# Fitting a helical minibinder to ribosomal protein S19e

The chemical problem at this site on 30S ribosomal protein S19e was a surface that mixed basic side chains with hydrophobic patches. A binder had to cover the greasy parts while leaving the nearby lysines and arginines either paired or in water. All structures and outcomes here were model predictions, and experiments might show something different.

Target sequence: MFKIMDNKVYGIPKATILKKLKRRGKWGGAHTSLNKLTSGIPKHLRGKAKDITKDLIREGLLLSKPTSYGLEVSLNPKRRKEIDEIIHEYLSKE

Starting binder, a 93-residue minibinder: QEEEDEEEEEEEEEEEENEDALDLLILFPWAMILVIIEALKRRKFSPKFREELRKDYDEFKRLVEKFVEKNPEYRRAAEKILEQLEELIKQLQ

The predicted pose of the binder on its target:
């Protein structure tokens, strides 16, 4: 059975999204679509991944840009240190 | 010579695909878990919801098996994830 822990339930997927954007160089003005971030996940499940991304925007770790094709996001360069710390905390080897 | 160029390009493509697959191996089951948690909170487990979870599990299992075929060192970890998801889904039946 999967362990359900309050911090780990959201920390790992948040860190994964941040790492995905970082790997692709999506900082500041370099946006990507929310749909591309959730590609490969069945459409009826993508709402949960989008909720996690919305939390990251609310926390100031992502910047958002509404477009005619939907919401686009990028990493907030003013929070680079925090972003790197989150990725390390939840996705480093253990 | 052409085979060598094609092999080098294939390795770079495979490395990008492995990184995307690793991300998906985390995000896919987490999305399933979050949907299950919400259903547990609302105590709403329709037959359609259960059928969709089974289809999601089958798709995730297919992706895991494809990944493990290329990356056999992950087989044990992948089998544990699949077992835990299957057990969770079975308990909702």
């Amino acid at each position: 059975m999967f362990k359900i822990m309050d911090n780990k339930v959201y920390g790992i997927p948040k860190a994964t999204i941040l790492k995905k954007l970082k790997r692709r160089g999506k900082w500041g003005g370099a946006h990507t679509s929310l749909n591309k971030l959730t590609s490969g996940i069945p459409k009826h499940l993508r709402g949960k991944a989008k909720d996690i991304t919305k939390d990251l925007i609310r926390e100031g770790l992502l910047l958002s840009k509404p477009t005619s094709y939907g919401l686009e996001v990028s990493l907030n360069p003013k929070r680079r240190k925090e972003i790197d710390e989150i990725i390390h905390e939840y996705l480093s080897k253990e | 010579q052409e085979e060598e160029d094609e092999e080098e390009e294939e390795e770079e493509e495979e490395e990008e695909e492995n990184e995307d697959a690793l991300d998906l191996l985390i995000l896919f089951p987490w999305a399933m878990i979050l949907v299950i948690i919400e259903a547990l909170k609302r105590r709403k487990f329709s037959p359609k919801f259960r059928e969709e979870l089974r289809k999601d599990y089958d798709e995730f299992k297919r992706l895991v098996e494809k990944f493990v075929e290329k990356n056999p060192e992950y087989r044990r970890a992948a089998e544990k994830i699949l077992e835990q998801l299957e057990e969770l889904i079975k308990q909702l039946q």

In the starting model, binder helix 1 made most of the contacts. Its E19, D20 and D23 faced the target's basic K20, R23 and R24, its hydrophobic middle lay across target P13, I41 and L45, and its E38 paired with target K48. From binder helix 2, D56 reached target H44. Every mutation below was in the binder, and each variant was built on the current lead and compared with it.

## Helix 1 and its surroundings

The W30→R variant was predicted to be a weaker binder than the starting design. W30 had rested against target V9 and P13, and with arginine the complex could not be placed reliably. A positive charge may have suited this nonpolar patch poorly, but there were no trustworthy new contacts to check that against.

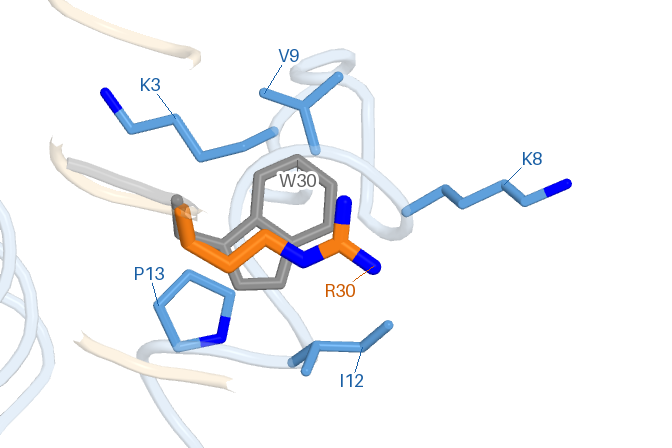
W30→R near target V9, I12 and P13, with the old side chain in gray, the new one in orange and target residues in blue. Each close-up shows one of several predicted models, with close polar atoms joined by dashes; the discussion ignores those that don't recur across predictions.

E19→W with E38→Y was worth a look, because it greatly impaired predicted binding. Binder E19 had formed a salt bridge with target R23, and binder E38 another with target K48. Neither aromatic replacement could keep such a bridge, and no dependable binding mode emerged. Lost charge pairing was a plausible cause, though the blame could not be divided between the mutations.

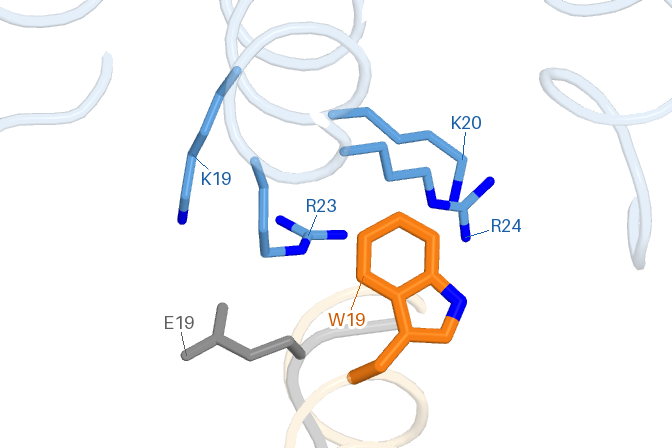
E19→W, laid onto the earlier design's pose, near target K19, K20, R23 and R24.

For I26→V with Q91→Y, the prediction was essentially no change from the current lead. Valine kept isoleucine's light contact with target I12 and T16 but no longer reached target L91. In binder helix 3, Q91 had only grazed target M1, and tyrosine made no lasting contact. Both positions seemed peripheral, and the pair was dropped.

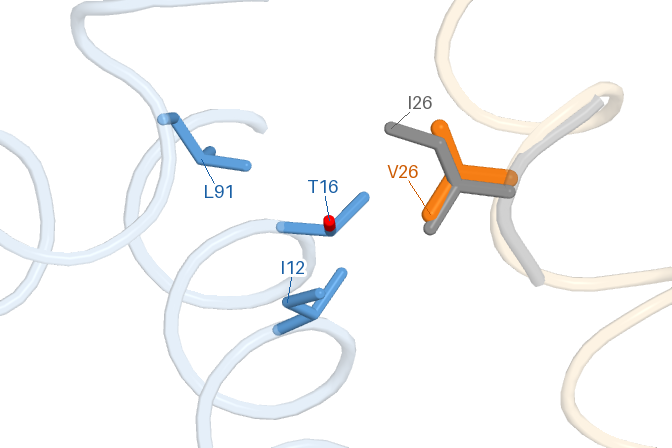
I26→V beside target I12, T16 and L91.

Per the model, P29→K with A77→R probably enhanced recognition of the target, and this variant became the current lead. Neither position touched the target steadily, before or after. Elsewhere, binder E52 gained a hydrogen bond and packing with target H44, binder D23 traded its salt bridge from target K20 to K19, and binder E19 lost its bridge to target R23. Removing a proline may have steadied helix 1 by restoring a backbone NH, but neither mutation was tested alone.

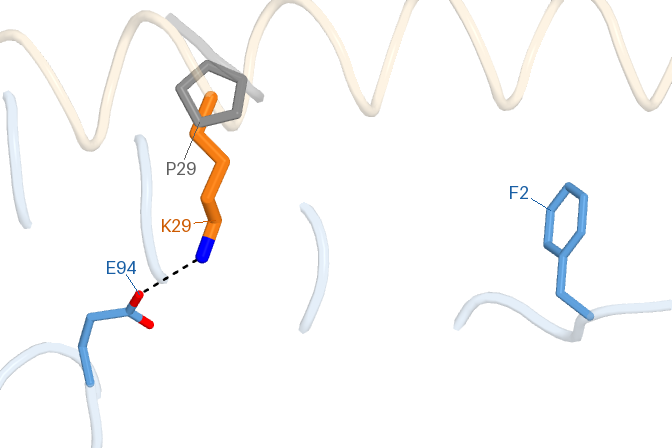
P29→K with target F2 and E94.

On this new background, W30→R was thought to leave the binder far less able to bind. The tryptophan now hydrogen-bonded to the backbone of target V9 and lay against target P13, K48 and I52. Arginine again left the docking uncertain, perhaps because it brought a long cation to a hydrophobic patch flanked by lysines. The mutation was discarded.

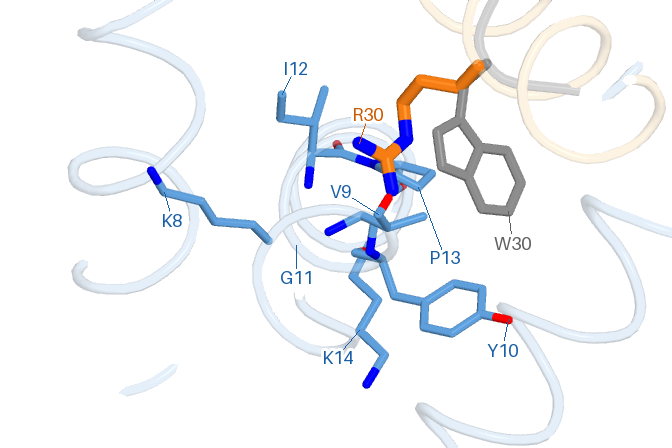
W30→R, laid onto the earlier design's pose, near target V9, Y10, I12 and P13.

## Around target H44, L45 and K48

The L34→A variant was a stronger predicted binder than the current lead and replaced it. Leucine had contacted target Y10 and K48, whereas alanine kept only K48. Binder I37 picked up target M5, while binder E52 let go of target H44. The contacts did not clearly explain the gain, although a smaller side chain may have let the helix settle more comfortably.

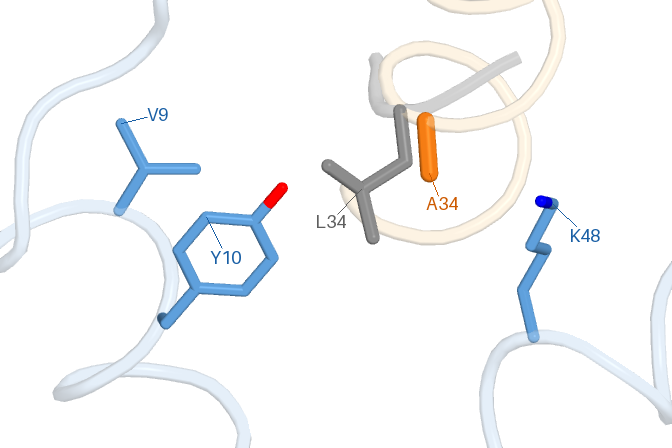
L34→A next to target V9, Y10 and K48.

A31→L was worth a look, because it improved modelled binding, and it was carried forward. Alanine had reached only target L45, but leucine extended to target I41, K48 and A49 as well, apparently filling space that a methyl group left empty. Binder F28 also gained target I41. Farther along, binder D23, I26 and L27 lost their packing against target T16, with D23 leaning on target K19 and K20 instead.

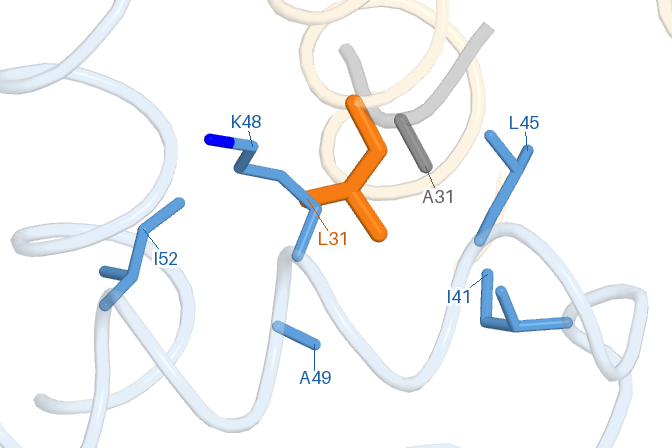
A31→L among target I41, L45, K48, A49 and I52.

D56→G came out as a large predicted regression from the current lead. The aspartate had hydrogen-bonded to target H44 and nestled against target P42, H44 and L45, whereas glycine merely brushed P42 and H44. Binder F28 also lost target I41. The likeliest reading was that helix 2 had lost an anchor, although glycine could also have loosened the helix itself.

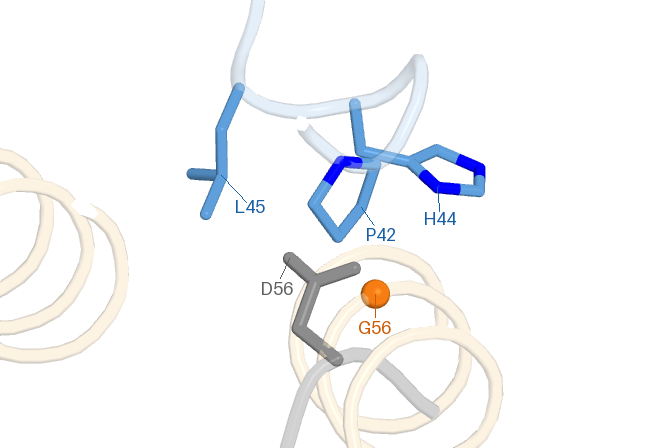
D56→G facing target P42, H44 and L45.

According to the model, L31→E probably left recognition of the target intact, and leucine stayed. Glutamate gave up packing on target I41 and A49, kept L45 and K48, and added R46. It also hydrogen-bonded to the backbone of target G47, K48 and A49, where exposed NH groups could suit a carboxylate. Meanwhile, binder E38 lost its links to target Y10 and K48. The polar gains may have roughly offset the losses.

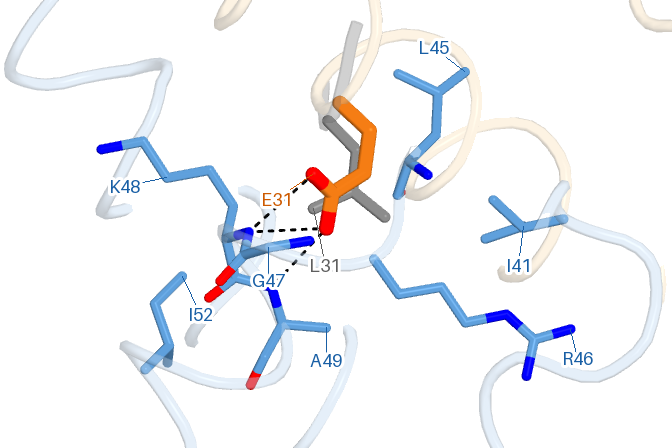
L31→E near target I41, L45, R46, G47, K48 and A49.

E19→T with L31→A was expected to leave the binder less able to bind, and it was not kept. Threonine sat against target R23, which glutamate had only skimmed in this lead. Alanine at binder position 31 shrank back to contacting target L45 alone. Because the opposite mutation had helped by itself, losing leucine was the likelier cause, though threonine's effect was not isolated.

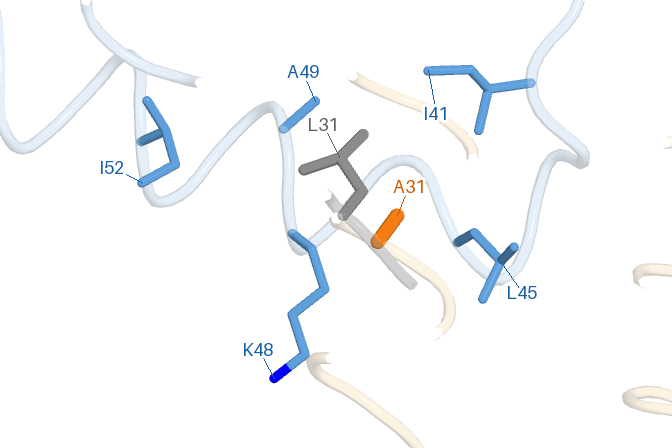
L31→A with target I41, L45, K48, A49 and I52.

## Along the binding face of helix 1

The W30→E plus E38→Y variant was predicted to bind far more weakly than the current lead. Tryptophan had covered target K8, V9, I12 and P13, of which glutamate kept only I12 and P13. Tyrosine made no steady contact, forfeiting E38's hydrogen bond to target Y10 and salt bridge to target K48. Bridges from binder D20 to target R24 and binder K41 to target D6 also vanished. Either a charge on the nonpolar patch or the loss of E38 could have been responsible.

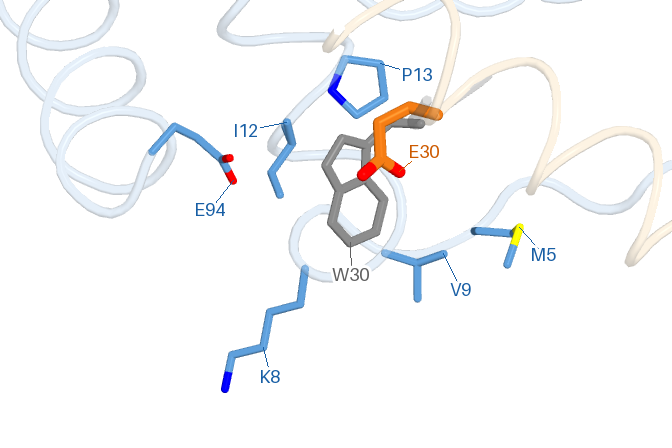
W30→E beside target K8, V9, I12 and P13.

L31→I was worth a look, because it hardly moved predicted binding. Isoleucine retained target L45, K48 and A49 but missed I41, which binder F28 lost too. Together with the glutamate result, this suggested that position 31 needed more reach than alanine offered, without demanding one exact shape. Leucine remained.

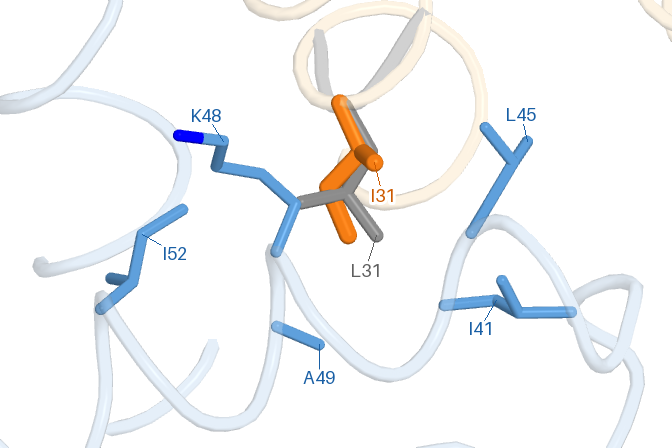
L31→I among target I41, L45, K48, A49 and I52.

For D23→Y with M32→W, the prediction was a steep regression from the current lead. Tyrosine contacted target T16 and hydrogen-bonded to target K19, but could not replace aspartate's salt bridges to target K19 and R23. Tryptophan pressed on target L45, which methionine had only grazed, while binder F28 lost that residue and binder L24 lost target G40 and I41. Lost charge pairing, crowding or both may have done the damage.

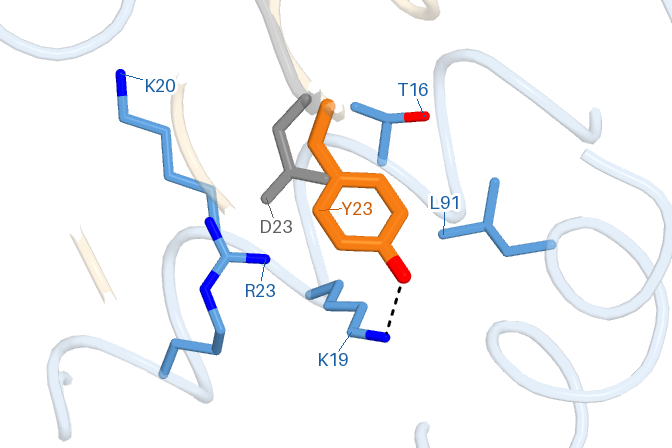
D23→Y near target T16, K19, K20 and R23.

Per the model, E16→R with W30→G probably enhanced recognition, and the pair entered the current lead. Binder position 16 went from no steady contact to a hydrogen bond with target R23 involving backbone atoms. Glycine gave up tryptophan's broad coverage and only lightly touched target I12 and P13. Even so, binder I26 gained target E94, L27 regained target T16, and E19 recovered its bridge to target R23. Removing bulk without adding charge may have let the helix seat differently, but the credit belonged to the pair.

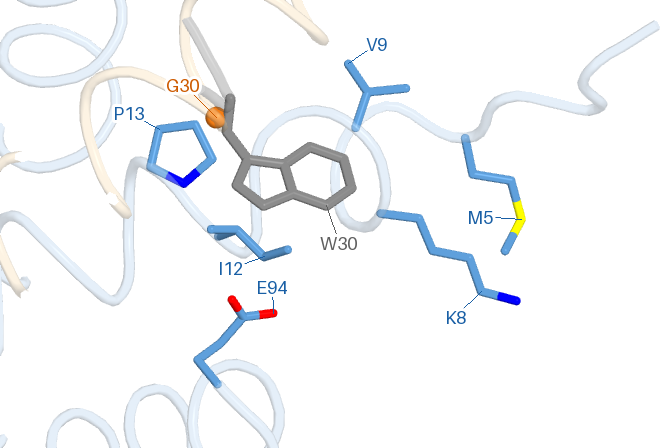
W30→G near target K8, V9, I12, P13 and E94.

E4→F with F28→W was thought to leave the binder better able to bind, and both were kept. Binder position 4 had no persistent target contact in either form. Tryptophan lay on the same target I41, P42 and L45 as phenylalanine had. Binder M32 gained packing on target L45 as D56 lost it, and binder R16 lost its hydrogen bond. The larger ring may have covered the patch better, although the contacts did not establish this and it was never tried alone.

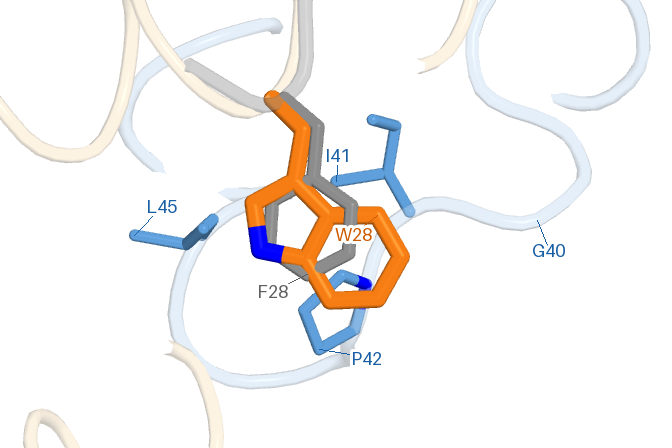
F28→W against target G40, I41, P42 and L45.

The R16→K plus K41→N variant was about level with the current lead in predicted binding and was not adopted. At binder position 16, both basic residues only skimmed target R23. Binder position 41 exchanged a faint contact with target D6 for faint ones with target F2 and M5. Neither seemed to carry much of the interface.

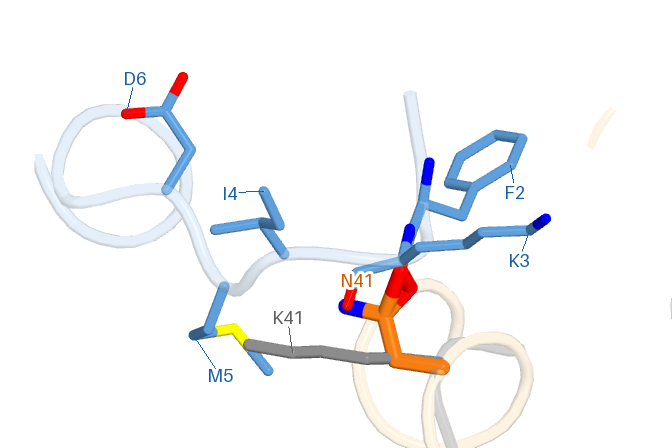
K41→N near target F2, M5 and D6.

G30→R was worth a look, because it sharply impaired predicted binding, so glycine stayed. Arginine made fuller contact with target I12 and P13, yet binder D20 lost its bridge to target R23 and binder D23 lost its hold on target K19. A long, charged side chain here probably disturbed the seating of the helix, at a cost to charge pairs some distance away.

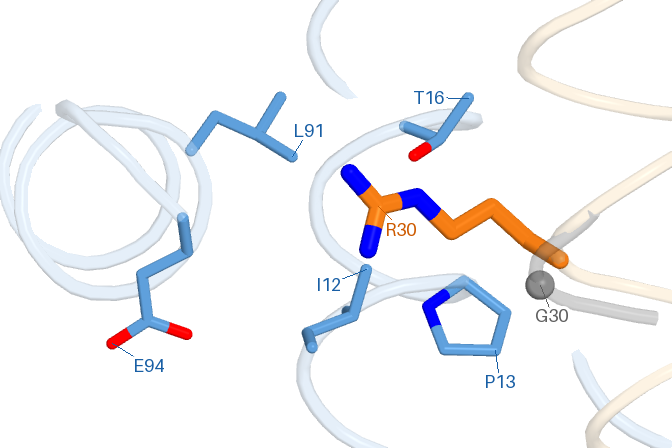
G30→R beside target I12, P13, T16, L91 and E94.

## The whole interface

The best design overall carried E4→F, E16→R, F28→W, P29→K, W30→G, A31→L, L34→A and A77→R. It was predicted to bind far better than the starting design, with a confidently modelled interface in which binder K29 now paired with target E94.

Final binder: QEEFDEEEEEEEEEERENEDALDLLILWKGLMIAVIIEALKRRKFSPKFREELRKDYDEFKRLVEKFVEKNPEYRRRAEKILEQLEELIKQLQ

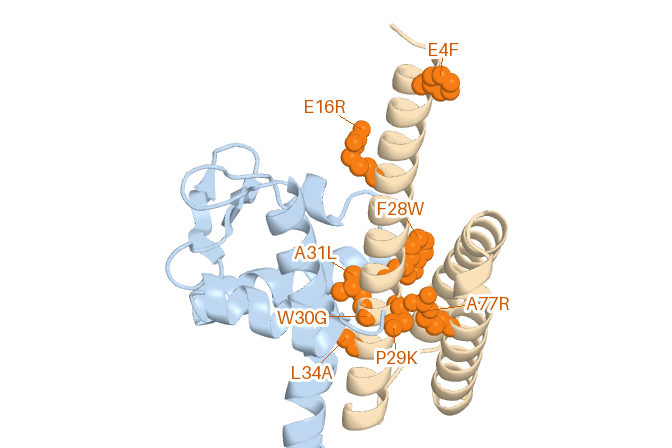
The whole final complex, with the target in pale blue, the binder in pale orange and side chains that differ from the start as orange spheres.

The predictions favored a hydrophobic center with polar anchors around it. Binder L24, L27, W28 and L31 covered the target patch around I41, P42 and L45. Position 28 suited an aromatic ring, and position 31 needed more reach than alanine, with leucine, isoleucine and glutamate faring similarly. Position 34 did better with alanine than leucine, and position 30 accepted glycine, at least alongside R16.

Around that center, the models favored acids at binder positions 19, 20 and 23 facing target K19, R23 and R24, glutamate at 38 for target Y10 and K48, and aspartate at 56 for target H44. The clearest things to avoid were arginine at binder position 30 and glycine at 56. Swapping the acids at 19, 23 or 38 for aromatics also looked risky, although that evidence came only from paired mutations.